# Tuning a nanobody against ribosomal protein L6

The starting design is a nanobody that rests all three CDR loops on 50S ribosomal protein L6, mostly along a helix of the target.

Target sequence: MVIGVTEGFTKKLQLVGVGYRAAVKGNVINLSLGFSHPVDHQLPAGITAECPTQTEIVLKGADKQVIGQVAADLRAYRRPEPYKGKGVRYADEVVRTKEAKKK

Starting nanobody: QVQLVETGGGLVQPGGSLRLSCAASGFTLGYGMIGWARQVPGKGLEWVSRIWYTGTTTYQDSVKGRFTISRDNAKSTVYLQMNSLKPEDTAVYYCAKLYYEDGRIYYLWGQGTQVTVSS

The binder's CDR1 meets target P44 and D73, CDR2 covers target H41, D73, A76 and Y77, and CDR3 lies against target Q65, G68, Q69, A72 and Y90. Numbering is sequential along each chain rather than by an antibody scheme, and mutations are always in the binder. All structures and outcomes here are computed, not measured. Each round modifies the current lead, initially the starting design.

## Round 1: W52F+Y100F

Problem: W52 in CDR2 packs against target D73, A76 and Y77 and hydrogen-bonds to the D73 backbone. Y100 in CDR3 lies on target Q65, G68 and Q69. Is W52F+Y100F expected to enhance or reduce affinity?

Solution: It is expected to reduce it sharply, and no reliable pose emerges. Both rings lose a hydrogen-bonding group, but their effects cannot be separated.

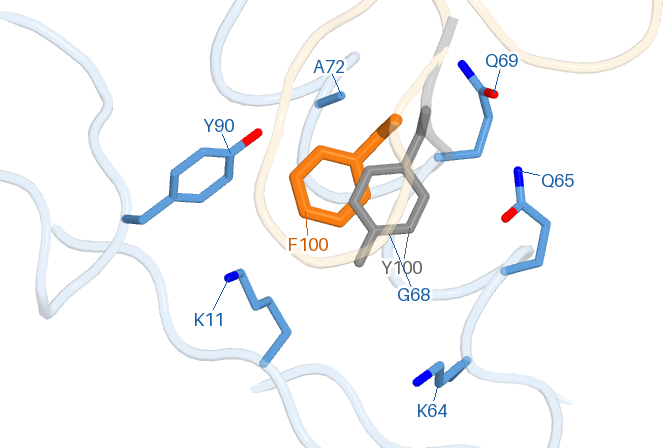
Y100F near target Q65, G68 and Q69, with the old side chain gray, the new one orange and target residues blue. Throughout, dashed lines are the polar contacts of just the one model drawn; the text counts only contacts that most of the models share.

## Round 2: Y31F+Y100P

Problem: Y31 in CDR1 rests on target P44, and the binder's Y100 backbone hydrogen-bonds to target Q69. Could Y31F+Y100P boost binding?

Solution: No, predicted binding falls steeply, leaving the placement uncertain. Proline removes a backbone NH and may distort CDR3, though Y31F could also contribute.

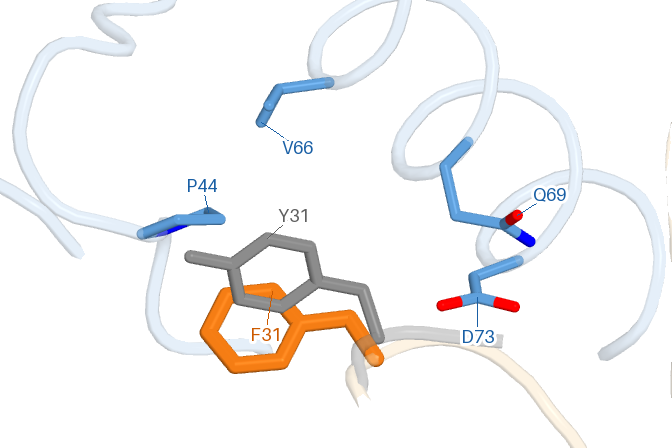
Y31F overlaid on the earlier pose, near target P44 and Q69.

## Round 3: W52N

Problem: The binder's W52 spans target D73, A76 and Y77. Gain, loss or no change from W52N?

Solution: A large predicted loss, without a dependable pose. Asparagine is probably too small to replace the indole's broad contact with the helix.

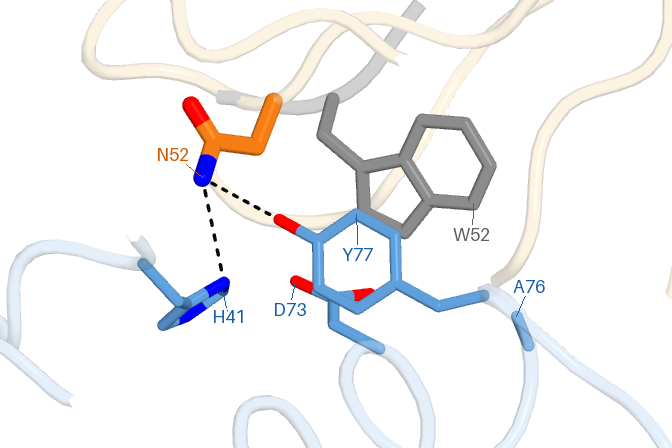
W52N beside target D73, A76 and Y77.

## Round 4: L98F

Problem: L98 in CDR3 sits against target A72. Should you prioritize L98F?

Solution: No, modelled binding drops heavily and the docking is unresolved. A rigid ring may not fit so close to the helix.

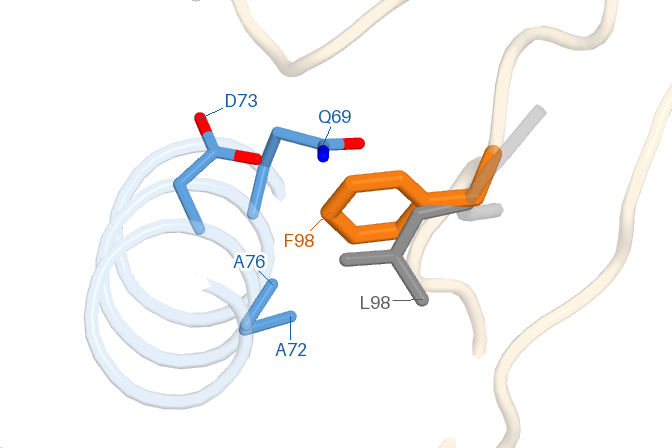
L98F beside target Q69, A72 and D73.

## Round 5: R50L

Problem: R50 in CDR2 hydrogen-bonds to the backbone of target A76. Is R50L expected to enhance or reduce affinity?

Solution: It is expected to reduce it greatly. No clear pose shows why, but leucine's side chain cannot donate that bond.

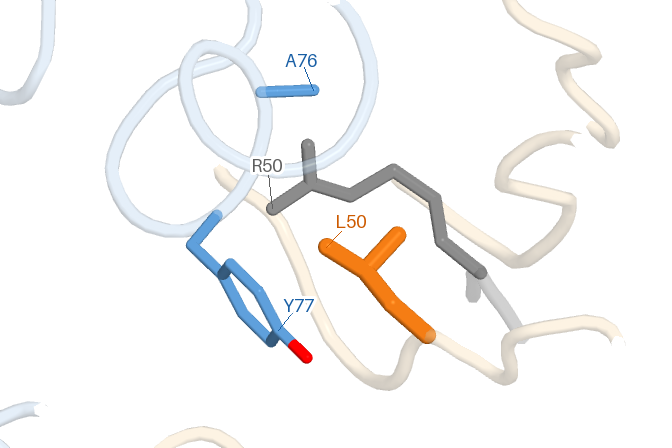
R50L beside target A76 and Y77.

## Round 6: E101L

Problem: E101 in CDR3 only grazes target Q65. Could E101L strengthen binding?

Solution: No, predicted binding is far weaker, with no settled placement. So faint a contact does not explain the result.

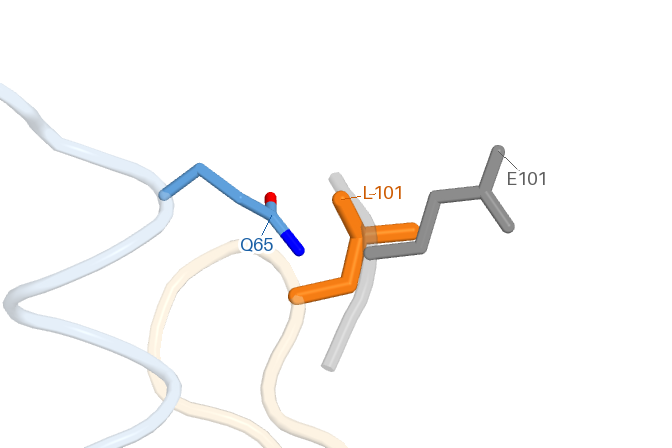
E101L overlaid on the earlier pose, near target Q65.

## Round 7: Y100L

Problem: The binder's Y100 covers target Q65, G68 and Q69. Gain, loss or no change from Y100L?

Solution: A predicted loss, with an uncertain pose. A flat ring may suit the helix surface at target G68 better than a branched chain.

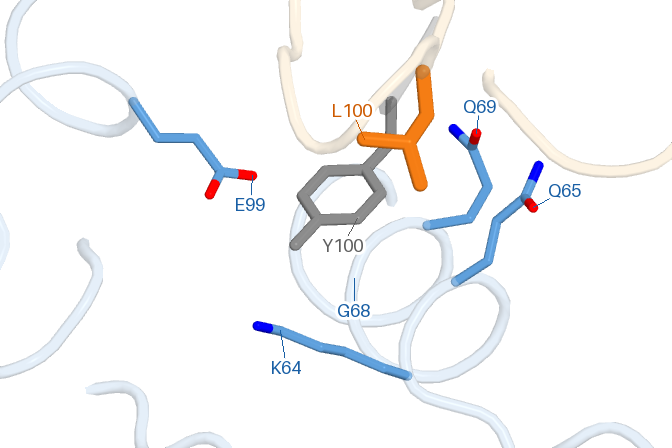
Y100L beside target Q65, G68 and Q69.

## Round 8: G32K

Problem: G32 in CDR1 lightly brushes target Q69 and D73. Does G32K deserve priority?

Solution: No, computed binding falls sharply and no trustworthy complex forms. Lysine could in principle pair with target D73, but it probably lacks room.

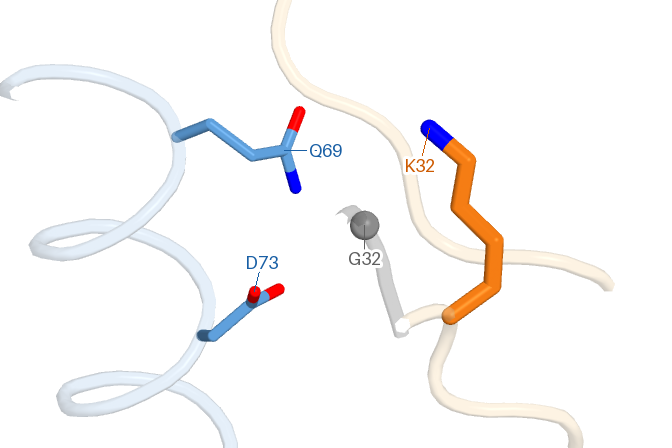
G32K beside target Q69 and D73.

## Round 9: G32N

Problem: Asparagine puts a shorter, neutral side chain on that same glycine near target Q69 and D73. Is G32N expected to raise or lower affinity?

Solution: It is expected to lower it greatly, again without a reliable pose. Even a modest side chain may crowd the site.

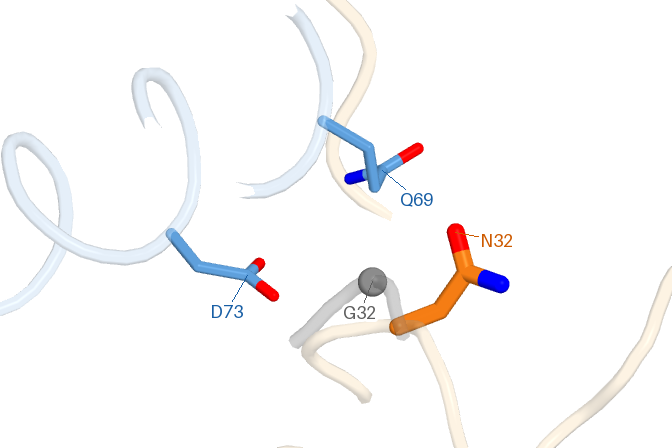
G32N overlaid on the earlier pose, near target Q69 and D73.

## Round 10: G32D

Problem: Aspartate gives binder position 32, by target Q69 and D73, a negative charge. Could G32D boost binding?

Solution: No, predicted binding is much weaker and the pose is in doubt. Repulsion from target D73 is possible, but losses with positive, neutral and negative residues suggest a need for glycine's size or flexibility.

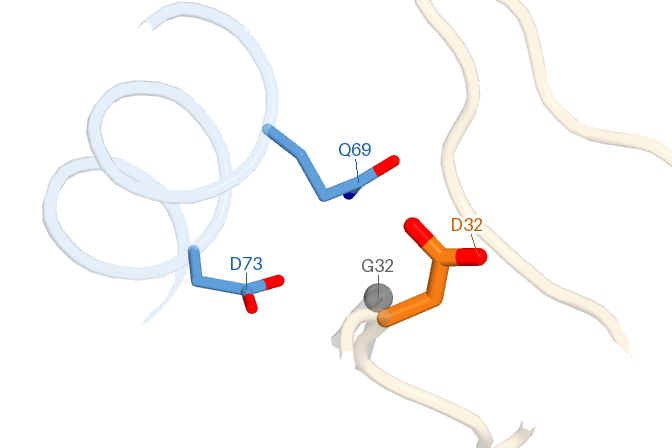
G32D overlaid on the earlier pose, near target Q69 and D73.

## Round 11: Y53R+I105E

Problem: Y53 in CDR2 has no consistent target contact, while I105 in CDR3 touches target A72 and Y90. Gain, loss or no change from Y53R+I105E?

Solution: A predicted gain, and both mutations enter the current lead. E105 forms a salt bridge with target R75 and a hydrogen bond to target Y90. The binder's Y100 trades packing against target Q65 and Q69 for A72 and Y90, and hydrogen-bonds to target K11. R53 finds no lasting partner, so glutamate is the likelier cause, though neither mutation is tested alone.

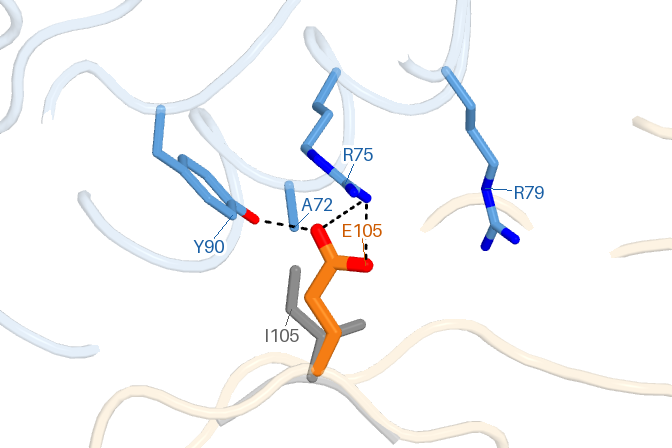
I105E among target A72, R75, R79 and Y90.

## Round 12: T58L

Problem: T58 in CDR2 makes no persistent contact with the target. Should you prioritize T58L?

Solution: Yes, predicted binding rises, and the mutation is kept. L58 reaches target F35, and the binder's Y100 regains its packing against target Q69. The longer, nonpolar side chain probably extends the interface over an aromatic patch.

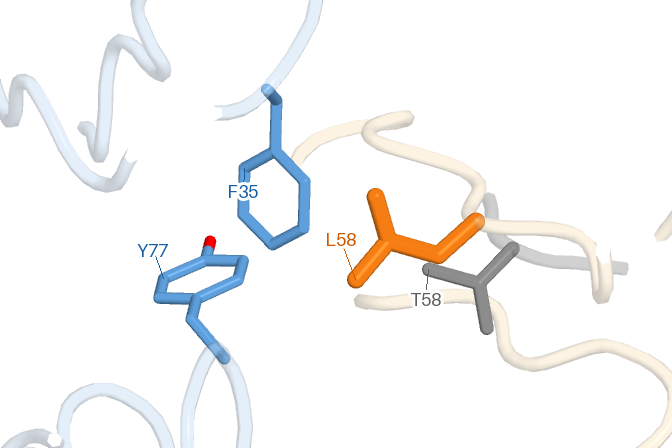
T58L beside target F35 and Y77.

## Round 13: Y31L

Problem: The binder's Y31 leans on target P44. Is Y31L expected to enhance or reduce affinity?

Solution: It is expected to enhance it, and joins the current lead. L31 keeps the contact with target P44 and adds Q69, suggesting that leucine fits better between the target's loop and helix.

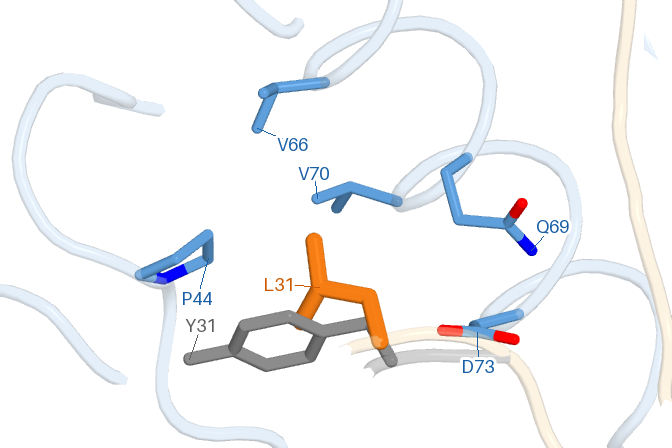
Y31L among target P44, V66, Q69 and V70.

## Round 14: E101A+E105M

Problem: The binder's E101 skims target Q65, while its E105 now forms salt bridges with target R75 and R79 and hydrogen-bonds to Y90. Could E101A+E105M improve binding?

Solution: No, modelled binding drops steeply, with no credible pose. Methionine cannot keep the salt bridges, but round 6 suggests that losing E101 may matter too.

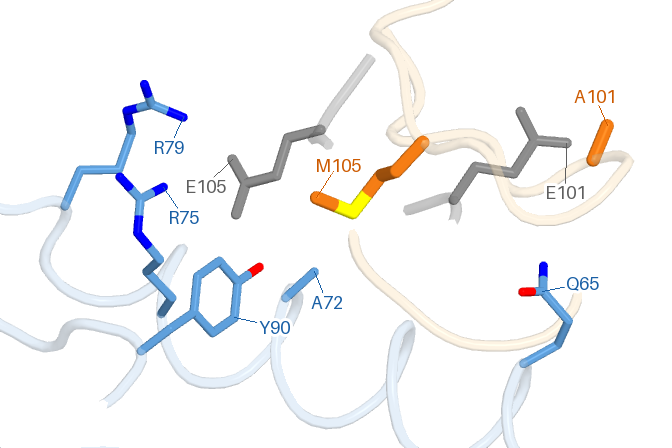
E101A+E105M overlaid on the earlier pose, near target Q65, R75, R79 and Y90.

## Round 15: L31T

Problem: The binder's L31 nestles against target P44 and Q69. Gain, loss or no change from L31T?

Solution: A large predicted loss. T31 loses target P44 and only brushes Q69 and D73. Threonine seems too short and polar to fill this space.

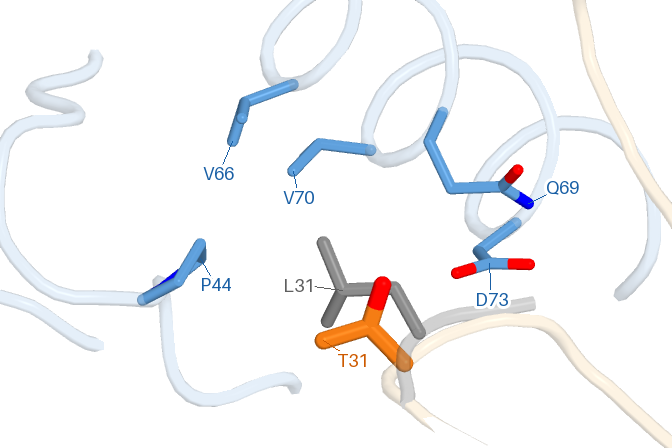
L31T among target P44, Q69 and D73.

## Round 16: W52F+E105D

Problem: The binder's W52 bonds to the target D73 backbone, and its E105 engages target A72, R75, R79 and Y90. Is W52F+E105D worth prioritizing?

Solution: No, predicted binding falls far below the current lead's. F52 still contacts target D73, A76 and Y77 but lacks the hydrogen bond. D105 retains only the salt bridge with target R75. The missing indole NH, the shorter acid or both could be responsible.

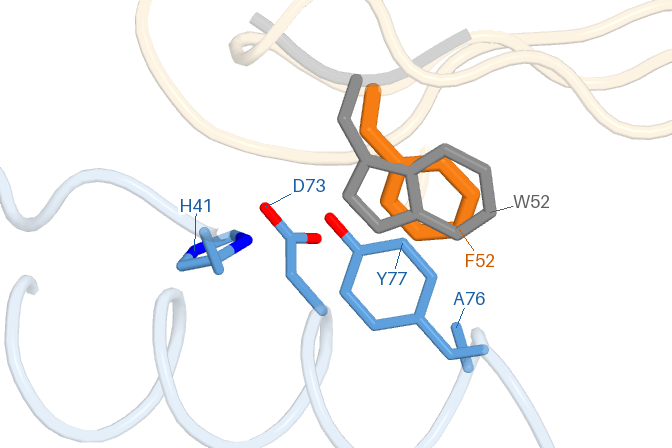
W52F beside target D73, A76 and Y77.

## Round 17: G32N

Problem: In the current lead, the G32 backbone hydrogen-bonds to target D73. Is G32N expected to enhance or reduce affinity in this setting?

Solution: It is expected to reduce it sharply. N32 touches and hydrogen-bonds to target Q69, but the bond to D73 disappears, as does binder L31's packing against Q69. The new contact apparently displaces more useful ones.

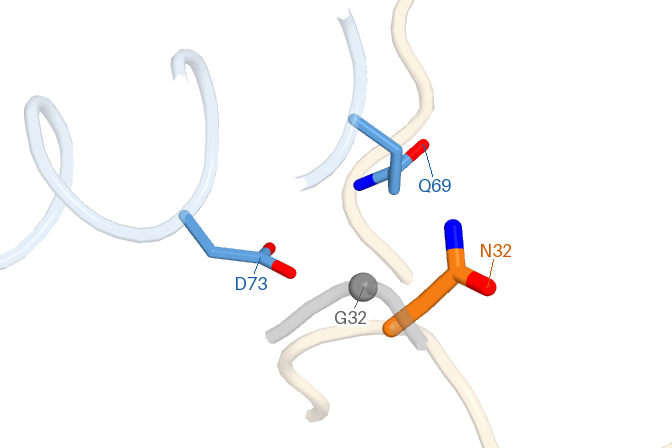
G32N beside target Q69 and D73.

## Round 18: T56N

Problem: T56 in CDR2 rests against target Y77. Could T56N boost binding?

Solution: Yes, predicted binding improves, and the mutation is carried forward. N56 keeps that packing and adds hydrogen bonds to target Y77 and the D40 backbone. Its amide, both donor and acceptor, appears to bridge the target's helix and strand.

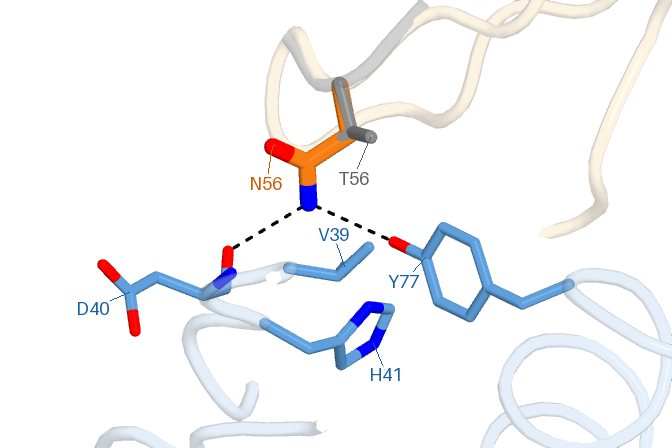
T56N beside target D40, H41 and Y77.

## Round 19: N56F

Problem: The binder's N56 hydrogen-bonds to target D40 and Y77. Gain, loss or no change from N56F?

Solution: A predicted loss. F56 presses against target F35, V39 and Y77, but the hydrogen bonds vanish and binder L58 loses its contact with Y77. The added nonpolar surface apparently does not compensate.

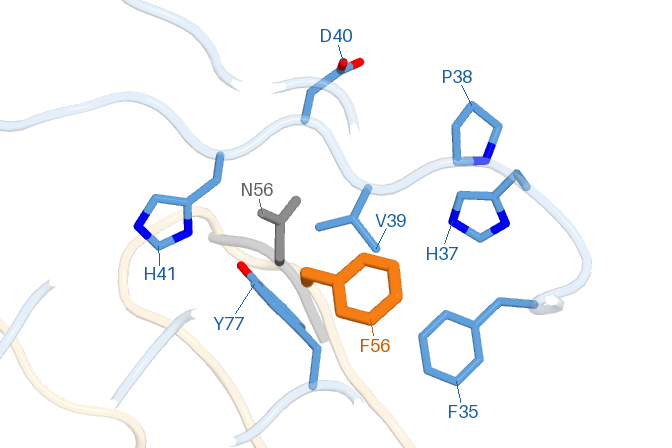
N56F among target F35, V39, D40 and Y77.

## What the predictions favor

The best design carries Y31L+Y53R+T56N+T58L+I105E. Its interface is modelled with confidence, and it is predicted to bind far better than the start.

Final nanobody: QVQLVETGGGLVQPGGSLRLSCAASGFTLGLGMIGWARQVPGKGLEWVSRIWRTGNTLYQDSVKGRFTISRDNAKSTVYLQMNSLKPEDTAVYYCAKLYYEDGREYYLWGQGTQVTVSS

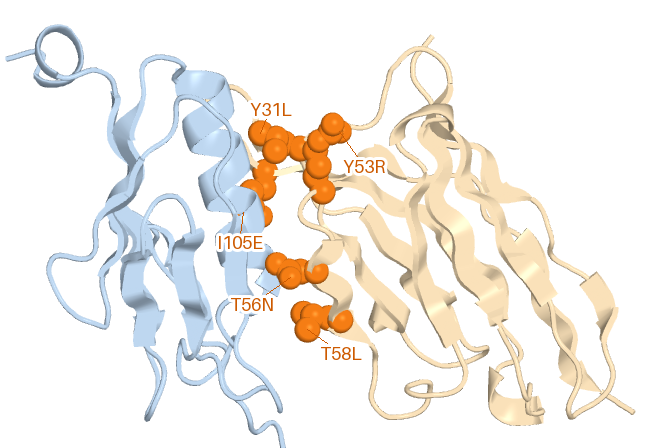
The final complex, with the target pale blue, the binder pale orange and side chains that differ from the start as orange spheres.

Along the target helix, the predictions favor a binder with tryptophan at 52, leucine at 98 and tyrosine at 100, supported by arginine at 50. Glycine at 32 seems to let the CDR1 backbone approach target D73.

Around that core, they favor leucine at 31 against target P44, leucine at 58 against target F35, and asparagine at 56 between target D40 and Y77. Glutamate at 105 complements target R75 and R79, although its gain appears only together with Y53R.

They disfavor adding a side chain at binder position 32, placing phenylalanine at 56 or 98, shrinking the aromatic residues at 52 or 100, and using threonine at 31. Keeping the binder's E101 is also favored, for reasons its contacts do not reveal.